# Reading a minibinder interface, one mutant at a time

The target is trafficking protein particle complex subunit 2-like protein from Ascaridoidea.

Target sequence: MAICIALIGRDSSPLFVSVYERELHREFDIHMFLYCSLDIVDEKVDGANRSQELYLGPLIADQKFKSFGYVTNTNVKMVLIAEVGNSTLKDQDVRLIFKRLHNAYYSALSNPFYVPGQVMKSRFLEEVAQEVFVR

Starting binder: SQELLEKLLKEIVESIFELLEIEFIRVNAKNKGDHKKASEEFMRVLMQLRKLRKQAKKELEKIFNN

In silico complex, binder last:
Amino acid sequence: MAICIALIGRDSSPLFVSVYERELHREFDIHMFLYCSLDIVDEKVDGANRSQELYLGPLIADQKFKSFGYVTNTNVKMVLIAEVGNSTLKDQDVRLIFKRLHNAYYSALSNPFYVPGQVMKSRFLEEVAQEVFVR
Amino acid sequence: SQELLEKLLKEIVESIFELLEIEFIRVNAKNKGDHKKASEEFMRVLMQLRKLRKQAKKELEKIFNN
């Protein structure tokens, strides 16, 4: 079950961060897991044998959490965190979620009132996040 | 060595983990239950720390590599 979604801009600014409301009691641990996951994103992006695919796959896992990564051609980083154990999230499901998040990101970026580098106030991003959390 | 530098930087972040948790509590108290705003503010703190860690590593590599 997905419990956190984060989008980080190329200047390291947080563009969107959402933690599933029922998981707020672990929010600090989730933020620290996200912090560690971004190191693996950078490692995969900077690697010599890097795939041209935007989806990075699994990043890290421990006994509680597992993360998946995605990076756009403009170096916007996306991380999905899920609970380990009774997870029904398959690799194909995660790929589809990132595709929806990428489309929602482009939609939010197209809003003429949006100022680049600021937190994204996007109904579409919120809807994608809430749909992923309840599944 | 590069491996020692990476290890030291990682250990510095781990050693301030308790301070980061105190900061998380402070940010949430400051925002008085506006959880979304608190989460965004704390994430900015973490991203700034990550940026500083990377810059420090880059500068130290310059010194060691001449």
């Amino acid at each position: 079950m997905a419990i956190c979604i984060a989008l980080i801009g190329r200047d390291s600014s947080p563009l969107f961060v959402s933690v599933y409301e029922r998981e707020l009691h672990r929010e600090f641990d989730i933020h620290m897991f996200l912090y560690c996951s971004l190191d693996i994103v950078d490692e995969k992006v900077d690697g010599a044998n890097r795939s041209q695919e935007l989806y990075l796959g699994p990043l890290i896992a421990d006994q509680k959490f597992k993360s998946f990564g995605y990076v756009t051609n403009t170096n916007v980083k996306m991380v999905l965190i899920a609970e380990v154990g009774n997870s029904t999230l398959k690799d194909q499901d995660v790929r589809l979620i990132f595709k929806r998040l990428h489309n929602a990101y482009y939609s939010a970026l197209s809003n003429p009132f949006y100022v680049p580098g600021q937190v994204m106030k996007s109904r579409f991003l919120e809807e994608v996040a809430q749909e992923v959390f309840v599944r | 060595s590069q491996e020692l530098l990476e290890k030291l930087l990682k250990e510095i972040v781990e050693s301030i983990f308790e301070l980061l948790e105190i900061e998380f509590i402070r940010v949430n108290a400051k925002n008085k239950g506006d959880h979304k705003k608190a989460s965004e503010e704390f994430m900015r703190v973490l991203m700034q720390l990550r940026k500083l860690r990377k810059q420090a590593k880059k500068e130290l590599e310059k010194i060691f590599n001449n």

Every structure and effect described here comes from computational prediction, not from measurement.

## The second helix and its neighbours

Problem: Binder Leu20 rests on target Phe28 and Met32, Lys36 bonds to target Val17 and Glu126, and Met43 nestles among target Pro14, Val17, His31 and Leu34. Is predicted binding gained or reduced with L20Q+K36R+M43G?

Solution: Greatly reduced, with no reliable binding arrangement. Glycine probably leaves a cavity and glutamine weakens nonpolar packing, but their effects cannot be separated.

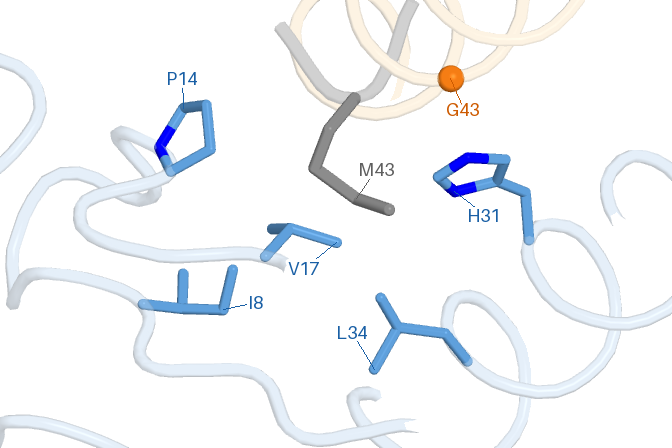
M43G beside target Ile8, Pro14, Val17, His31 and Leu34, with the old side chain gray, the new one orange and target residues blue. Throughout, dashed lines are the polar contacts of just the one model drawn; the discussion ignores those that don't recur across predictions.

Problem: Binder Leu49, in the second helix, only grazes target Tyr35. Does L49P help or hurt predicted binding?

Solution: It hurts badly, leaving the binder's placement uncertain. So little contact is at stake that proline probably acts by disrupting the helix.

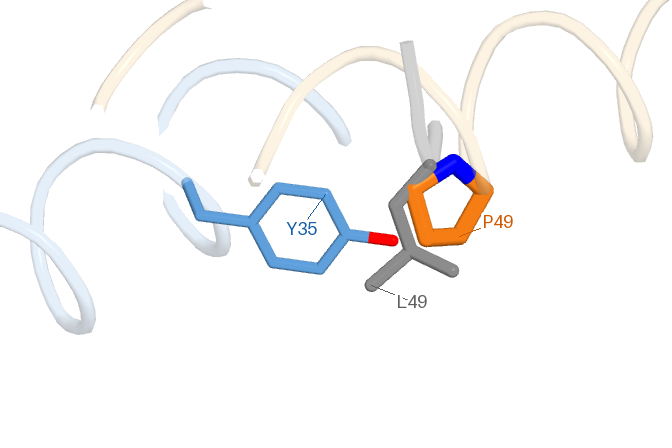
L49P beside target Tyr35.

Problem: Binder Arg50 lies against target Tyr35 and Leu38, hydrogen-bonds to the Leu38 backbone and forms salt bridges with Asp39 and Asp42. Relative to the parent sequence, is R50I predicted to bind more tightly or loosely?

Solution: More loosely, with no dependable complex. Isoleucine offers no polar group to this acidic patch, a likely cause.

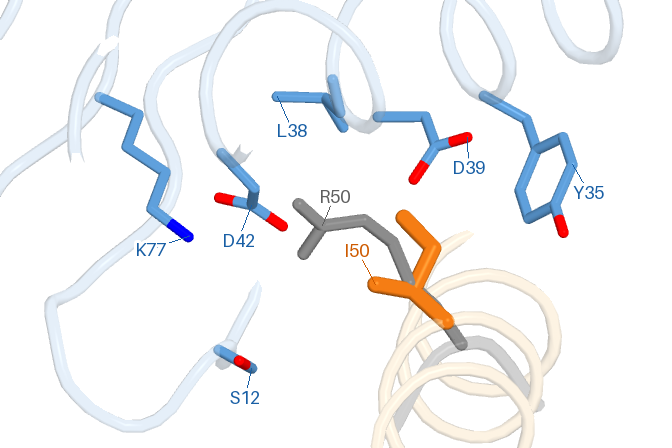
R50I with target Tyr35, Leu38, Asp39 and Asp42.

## Around target Phe28 and His31

Problem: Binder Phe24, in the first helix, leans on target Glu27 and Phe28. Might F24W make a weaker binder in the prediction?

Solution: Not weaker, just about equivalent. Tryptophan also reaches target His31, while binder Ser39 loses its hydrogen bond to target Glu27. There appears to be room for a larger ring, but no reward.

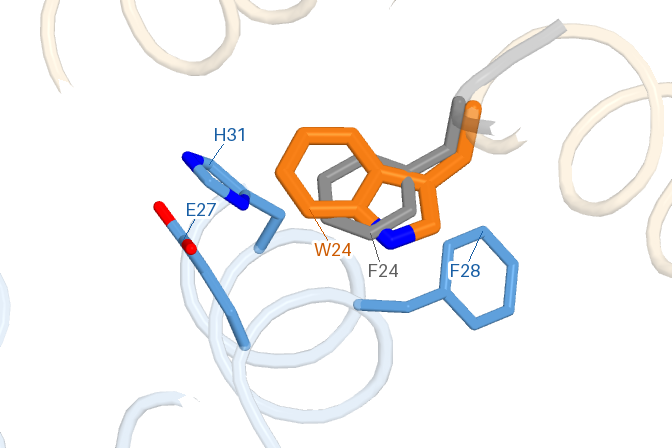
F24W with target Glu27, Phe28 and His31.

Problem: Binder Phe42 sits against the rings of target Phe28 and His31. How does F42L alter predicted recognition of the target?

Solution: Recognition worsens, and no convincing complex emerges. Leucine is nonpolar too, so the broad, flat ring probably matters.

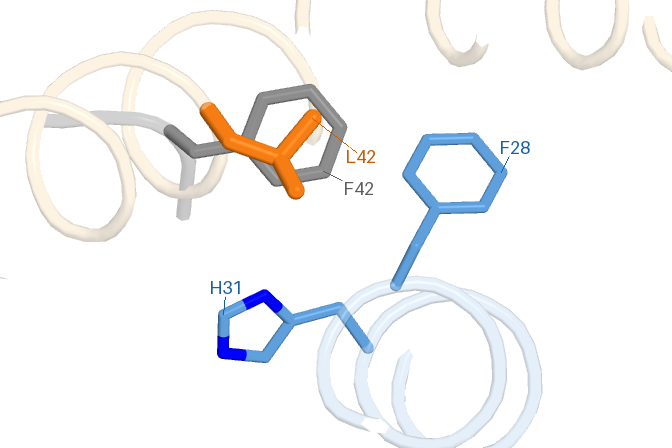
F42L with target Phe28 and His31.

Problem: Between binder Phe42 and Arg50, Leu46 touches target His31, Met32 and Tyr35. Would F42Y+L46F+R50A likely compromise the modelled hold on the target?

Solution: Yes, it likely would. Phe46 adds target Leu34, but Tyr42 loses target Phe28 and Ala50 keeps only target Tyr35. The lost ring contact and salt bridges may outweigh the new packing.

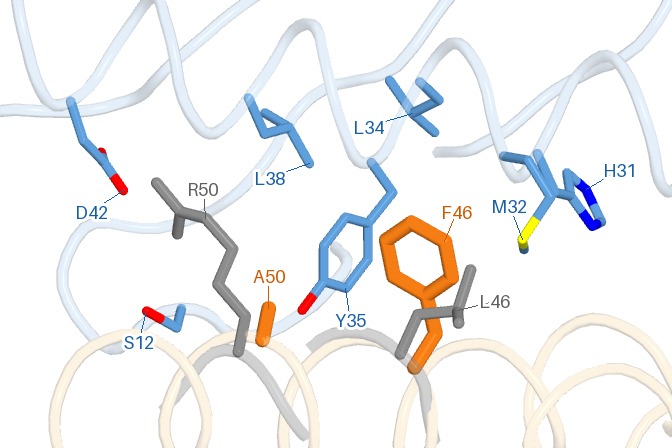
L46F and R50A with target His31, Met32, Leu34, Tyr35, Leu38 and Asp42.

## Along target Tyr35 and the Pro14 loop

Problem: Binder Arg53 hydrogen-bonds to target Tyr35 and pairs with Asp39. Is predicted binding gained or reduced with R53K?

Solution: Neither; it is essentially unchanged. Lysine only brushes those residues, suggesting that the arginine's bonds contribute little.

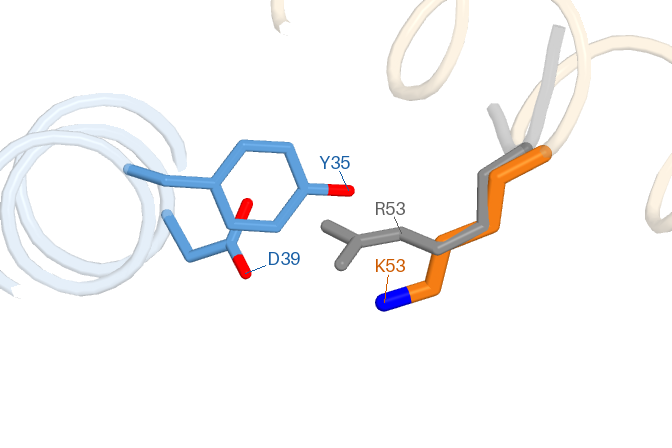
R53K with target Tyr35 and Asp39.

Problem: Binder Lys36 pairs with target Glu126, Arg44 touches target Pro14, and Met47 fits against target Ile8, Ser12 and Leu38. Does K36M+R44F+M47F help or hurt predicted binding?

Solution: It hurts, and the binder finds no trustworthy position. Rigid rings may crowd the target loop, though no individual mutation can be blamed.

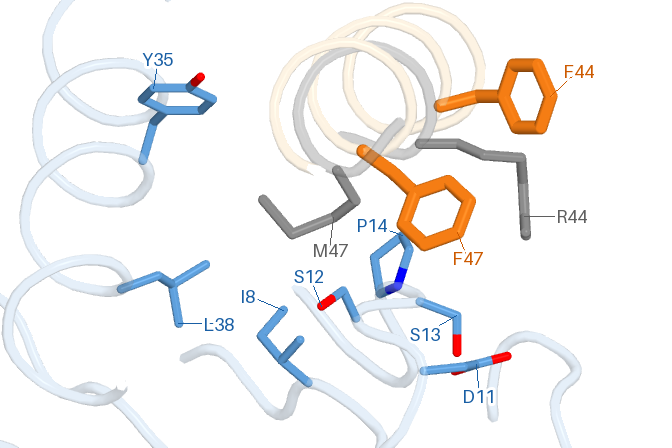
M47F and R44F with target Ile8, Ser12, Pro14 and Leu38.

Problem: Binder Leu46 lies on the target helix at His31, Met32 and Tyr35. Is L46M predicted to bind more tightly or loosely than the parent sequence?

Solution: Much more tightly, and this mutant becomes the parent sequence. Met46 also reaches target Leu34, while binder Phe17 gains target Tyr35 and Cys36, and binder Leu20 gains target Tyr35. A longer, flexible side chain probably lets both binder helices settle against the target.

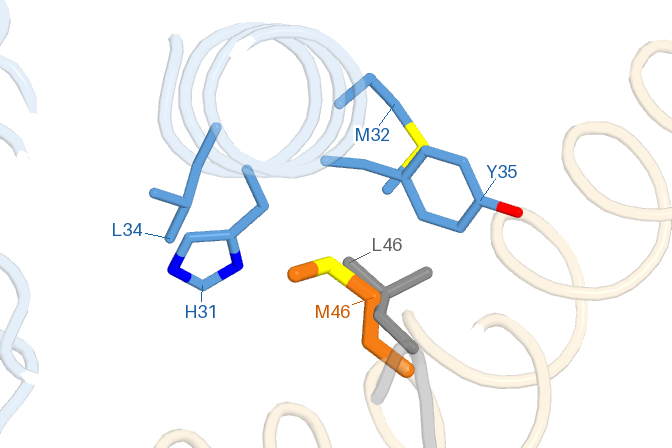
L46M with target His31, Met32, Leu34 and Tyr35.

## The Glu27 edge and the central contacts

Problem: Binder His35 touches target Leu24 and hydrogen-bonds to Glu27. Could H35R weaken predicted binding?

Solution: No, it comes out about equal. Arginine forms a salt bridge with target Glu27 and bonds to the Leu24 backbone, but binder Phe17 loses its packing, perhaps cancelling the benefit.

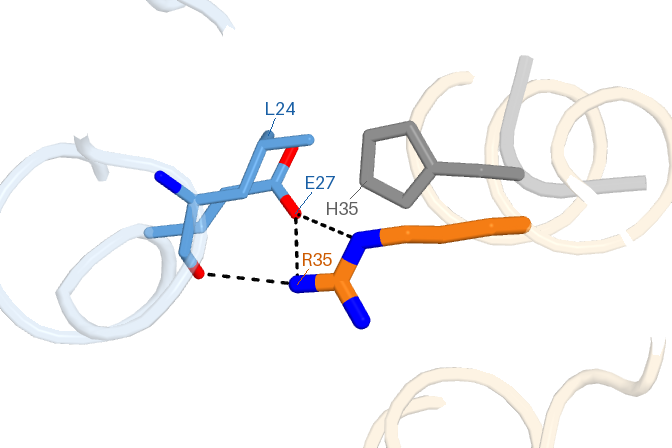
H35R with target Leu24 and Glu27.

Problem: Binder Phe24 and Phe42 both meet target Phe28, while Arg50 engages target Asp39 and Asp42. How does F24Y+F42Y+R50P alter predicted recognition?

Solution: It worsens sharply, with no credible complex. Proline removes the salt bridges and probably distorts the helix, though the tyrosines may contribute.

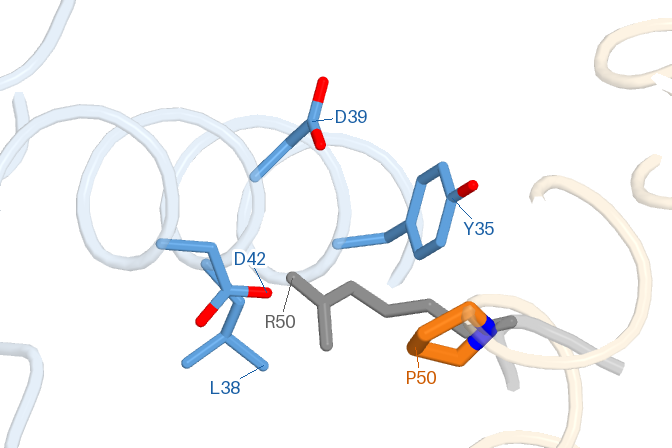
R50P with target Tyr35, Leu38, Asp39 and Asp42.

Problem: Binder Phe24 and His35 flank target Glu27, and Met46 spans target His31, Met32, Leu34 and Tyr35. Would F24Y+H35Y+M46L likely compromise the modelled hold?

Solution: Unlikely; it stays about the same. Binder Tyr24 loses steady contact and Leu46 gives up target Leu34, but binder Tyr35 hydrogen-bonds to target Leu24 and Glu27. New salt bridges elsewhere may also offset the loss of methionine. The parent sequence keeps Met46.

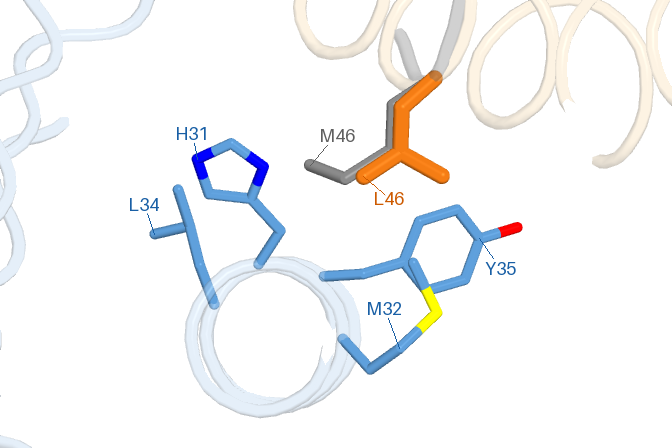
M46L with target His31, Met32, Leu34 and Tyr35.

## The acidic patch and the rim

Problem: Binder Glu21 touches target Phe28, Asp34 sits in a binder loop without steady target contact, and Arg53 bonds to target Tyr35 and Asp39. Is predicted binding gained or reduced with E21Q+D34N+R53M?

Solution: Gained, and all three mutations enter the parent sequence. Gln21 still touches target Phe28, Asn34 remains free, and Met53 merely skims target Tyr35. These contacts do not explain the gain, although shedding negative charge might suit the target's acidic surface.

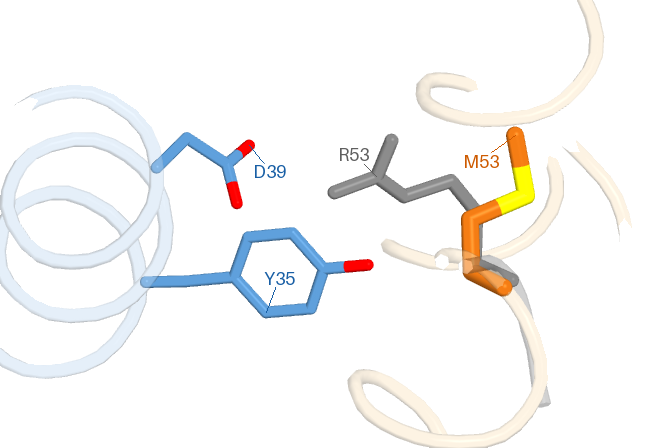
R53M with target Tyr35 and Asp39.

Problem: Binder Arg50 still rests on target Tyr35 and Leu38 and pairs with Asp39 and Asp42. Does R50Y help or hurt predicted binding?

Solution: Neither. Tyrosine keeps the packing and hydrogen-bonds to target Asp42 and the backbone of Leu38 and Asp39. Unlike isoleucine, it apparently replaces the charge with other polar bonds. The parent sequence retains arginine.

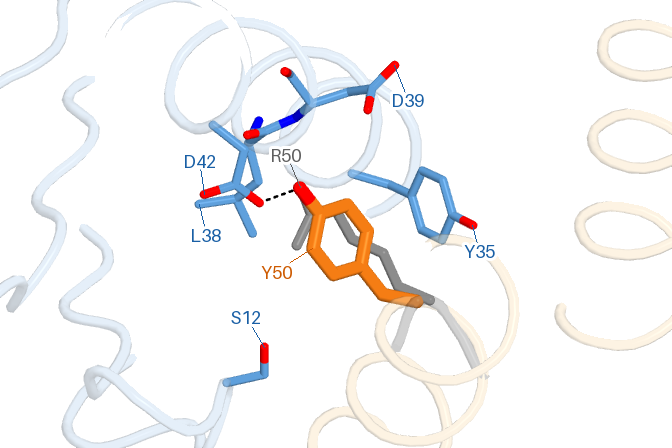
R50Y with target Tyr35, Leu38, Asp39 and Asp42.

Problem: Binder Ser39 lightly contacts target Glu27 and His31, Arg44 grazes target Pro14, and Arg50 faces the target aspartates. Is S39K+R44E+R50D predicted to bind more tightly or loosely than the parent sequence?

Solution: Far more loosely, with no reliable placement. Asp50 would plausibly repel target Asp39 and Asp42, and the other mutations may add to the damage.

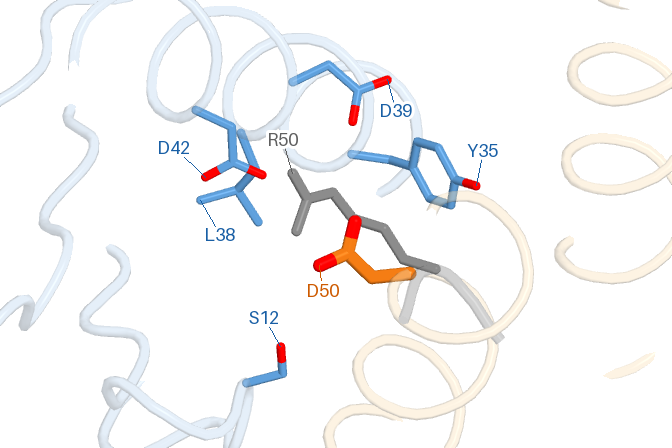
R50D, laid onto the parent's pose, with target Tyr35, Leu38, Asp39 and Asp42.

Problem: Binder His35 bonds to target Glu27, Lys36 pairs with target Glu126, and Leu49 has no steady partner. Might H35R+K36E+L49Y make a weaker binder in the prediction?

Solution: Not weaker, roughly equivalent. Arg35 pairs with target Glu27, Glu36 loses contact, and Tyr49 brushes target Tyr35. The bridge to target Glu126 seems dispensable, at least in this combination.

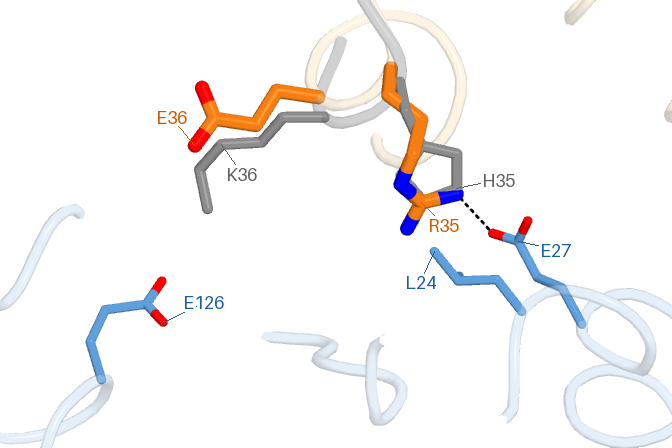
H35R and K36E with target Leu24, Glu27 and Glu126.

## Where both helices meet the target

Problem: Binder Leu20 covers target Phe28, Met32 and Tyr35, Gln21 touches target Phe28, and Glu40 touches target Val119. How does L20I+Q21N+E40Q alter predicted recognition?

Solution: It worsens greatly, and the binding arrangement becomes uncertain. Isoleucine branches closer to the backbone and asparagine is shorter and less suited to helices, so the first helix may fit poorly. The individual effects are unknown.

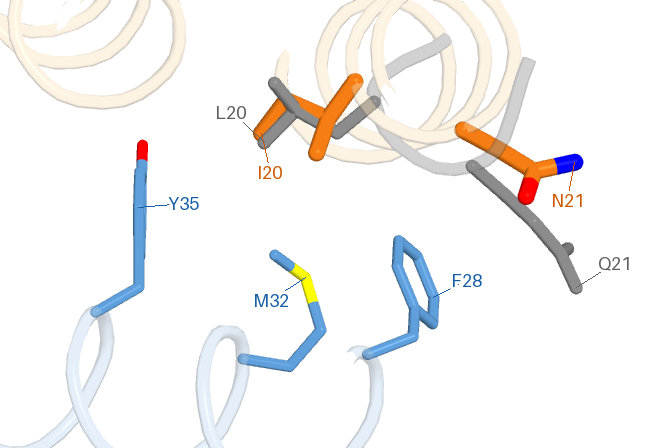
L20I and Q21N with target Phe28, Met32 and Tyr35.

Problem: Binder Phe42 now contacts target Phe28, His31 and Met32. Would F42H likely compromise the modelled hold?

Solution: Yes, severely. Histidine hydrogen-bonds to target His31 but loses Met32, the binder shifts, and its Phe17 comes away from the target helix. A smaller, polar ring seems a poor match for this site.

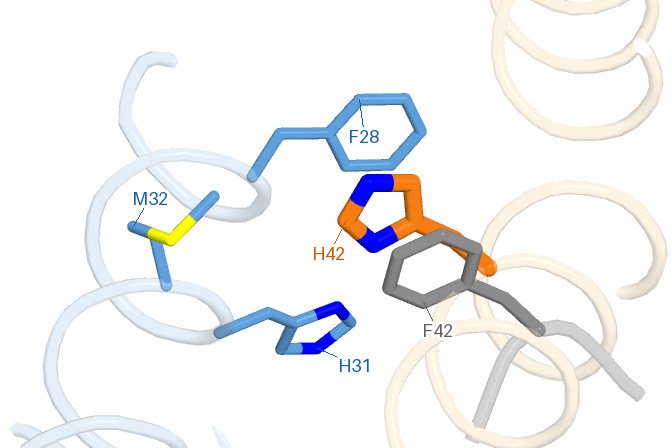
F42H with target Phe28, His31 and Met32.

Problem: Besides binder Phe42 on target Phe28 and Arg50 at the acidic patch, consider Lys51, which just reaches target Asp11. Is predicted binding gained or reduced with F42Y+R50Y+K51I?

Solution: Greatly reduced, with no dependable complex. R50Y alone is tolerated, so suspicion falls on the other mutations or their combination. Every mutant carrying Tyr42 fares worse, hinting that its hydroxyl is unwelcome.

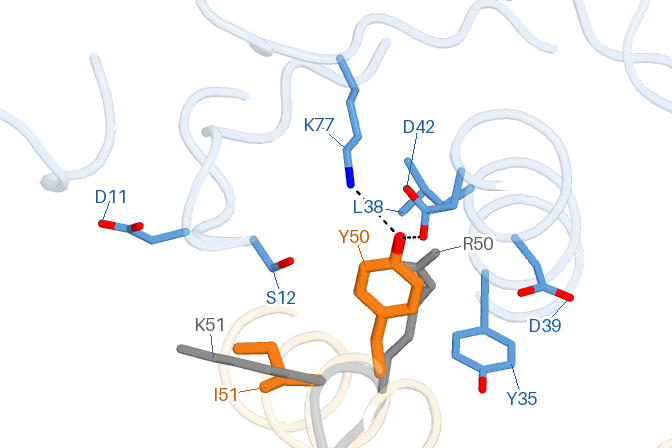
R50Y and K51I with target Asp11, Tyr35, Leu38, Asp39 and Asp42.

## What this target wants

The best design carries E21Q+D34N+L46M+R53M. It has a confidently modelled interface and is predicted to bind far better than the start.

Final binder: SQELLEKLLKEIVESIFELLQIEFIRVNAKNKGNHKKASEEFMRVMMQLRKLMKQAKKELEKIFNN

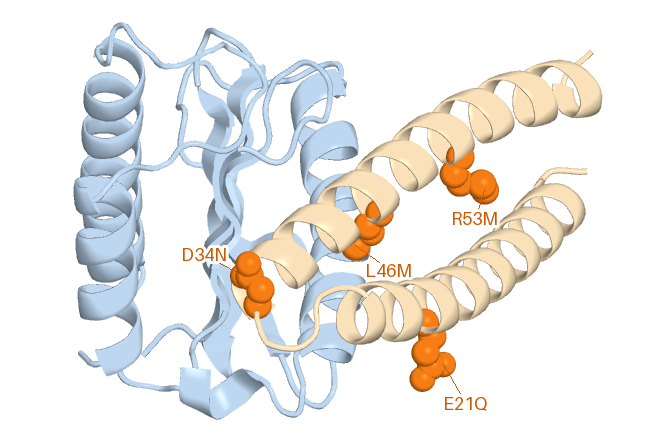
The final complex, with the target pale blue, the binder pale orange and the changed side chains as orange spheres.

The predictions favor nonpolar packing along the target helix from Phe28 to Tyr35. Binder position 42 prefers phenylalanine, and methionine at 46 gives the clearest single gain. Binder Phe17 and Leu20 extend that surface, while Met43 and Met47 reach the target's Pro14 loop. These four are sensible to keep, though none is tested alone.

Facing target Asp39 and Asp42, binder position 50 does best with a large hydrogen-bond donor, arginine or tyrosine. Positions 24, 35, 36 and 53 appear more forgiving, and uncharged residues at 21, 34 and 53 are favored as a set.

The predictions argue against proline within the second helix, leucine or polar rings at 42, and aliphatic or acidic residues at 50. An added hydrogen bond or salt bridge is no assurance of better predicted binding, especially when central packing is lost with it.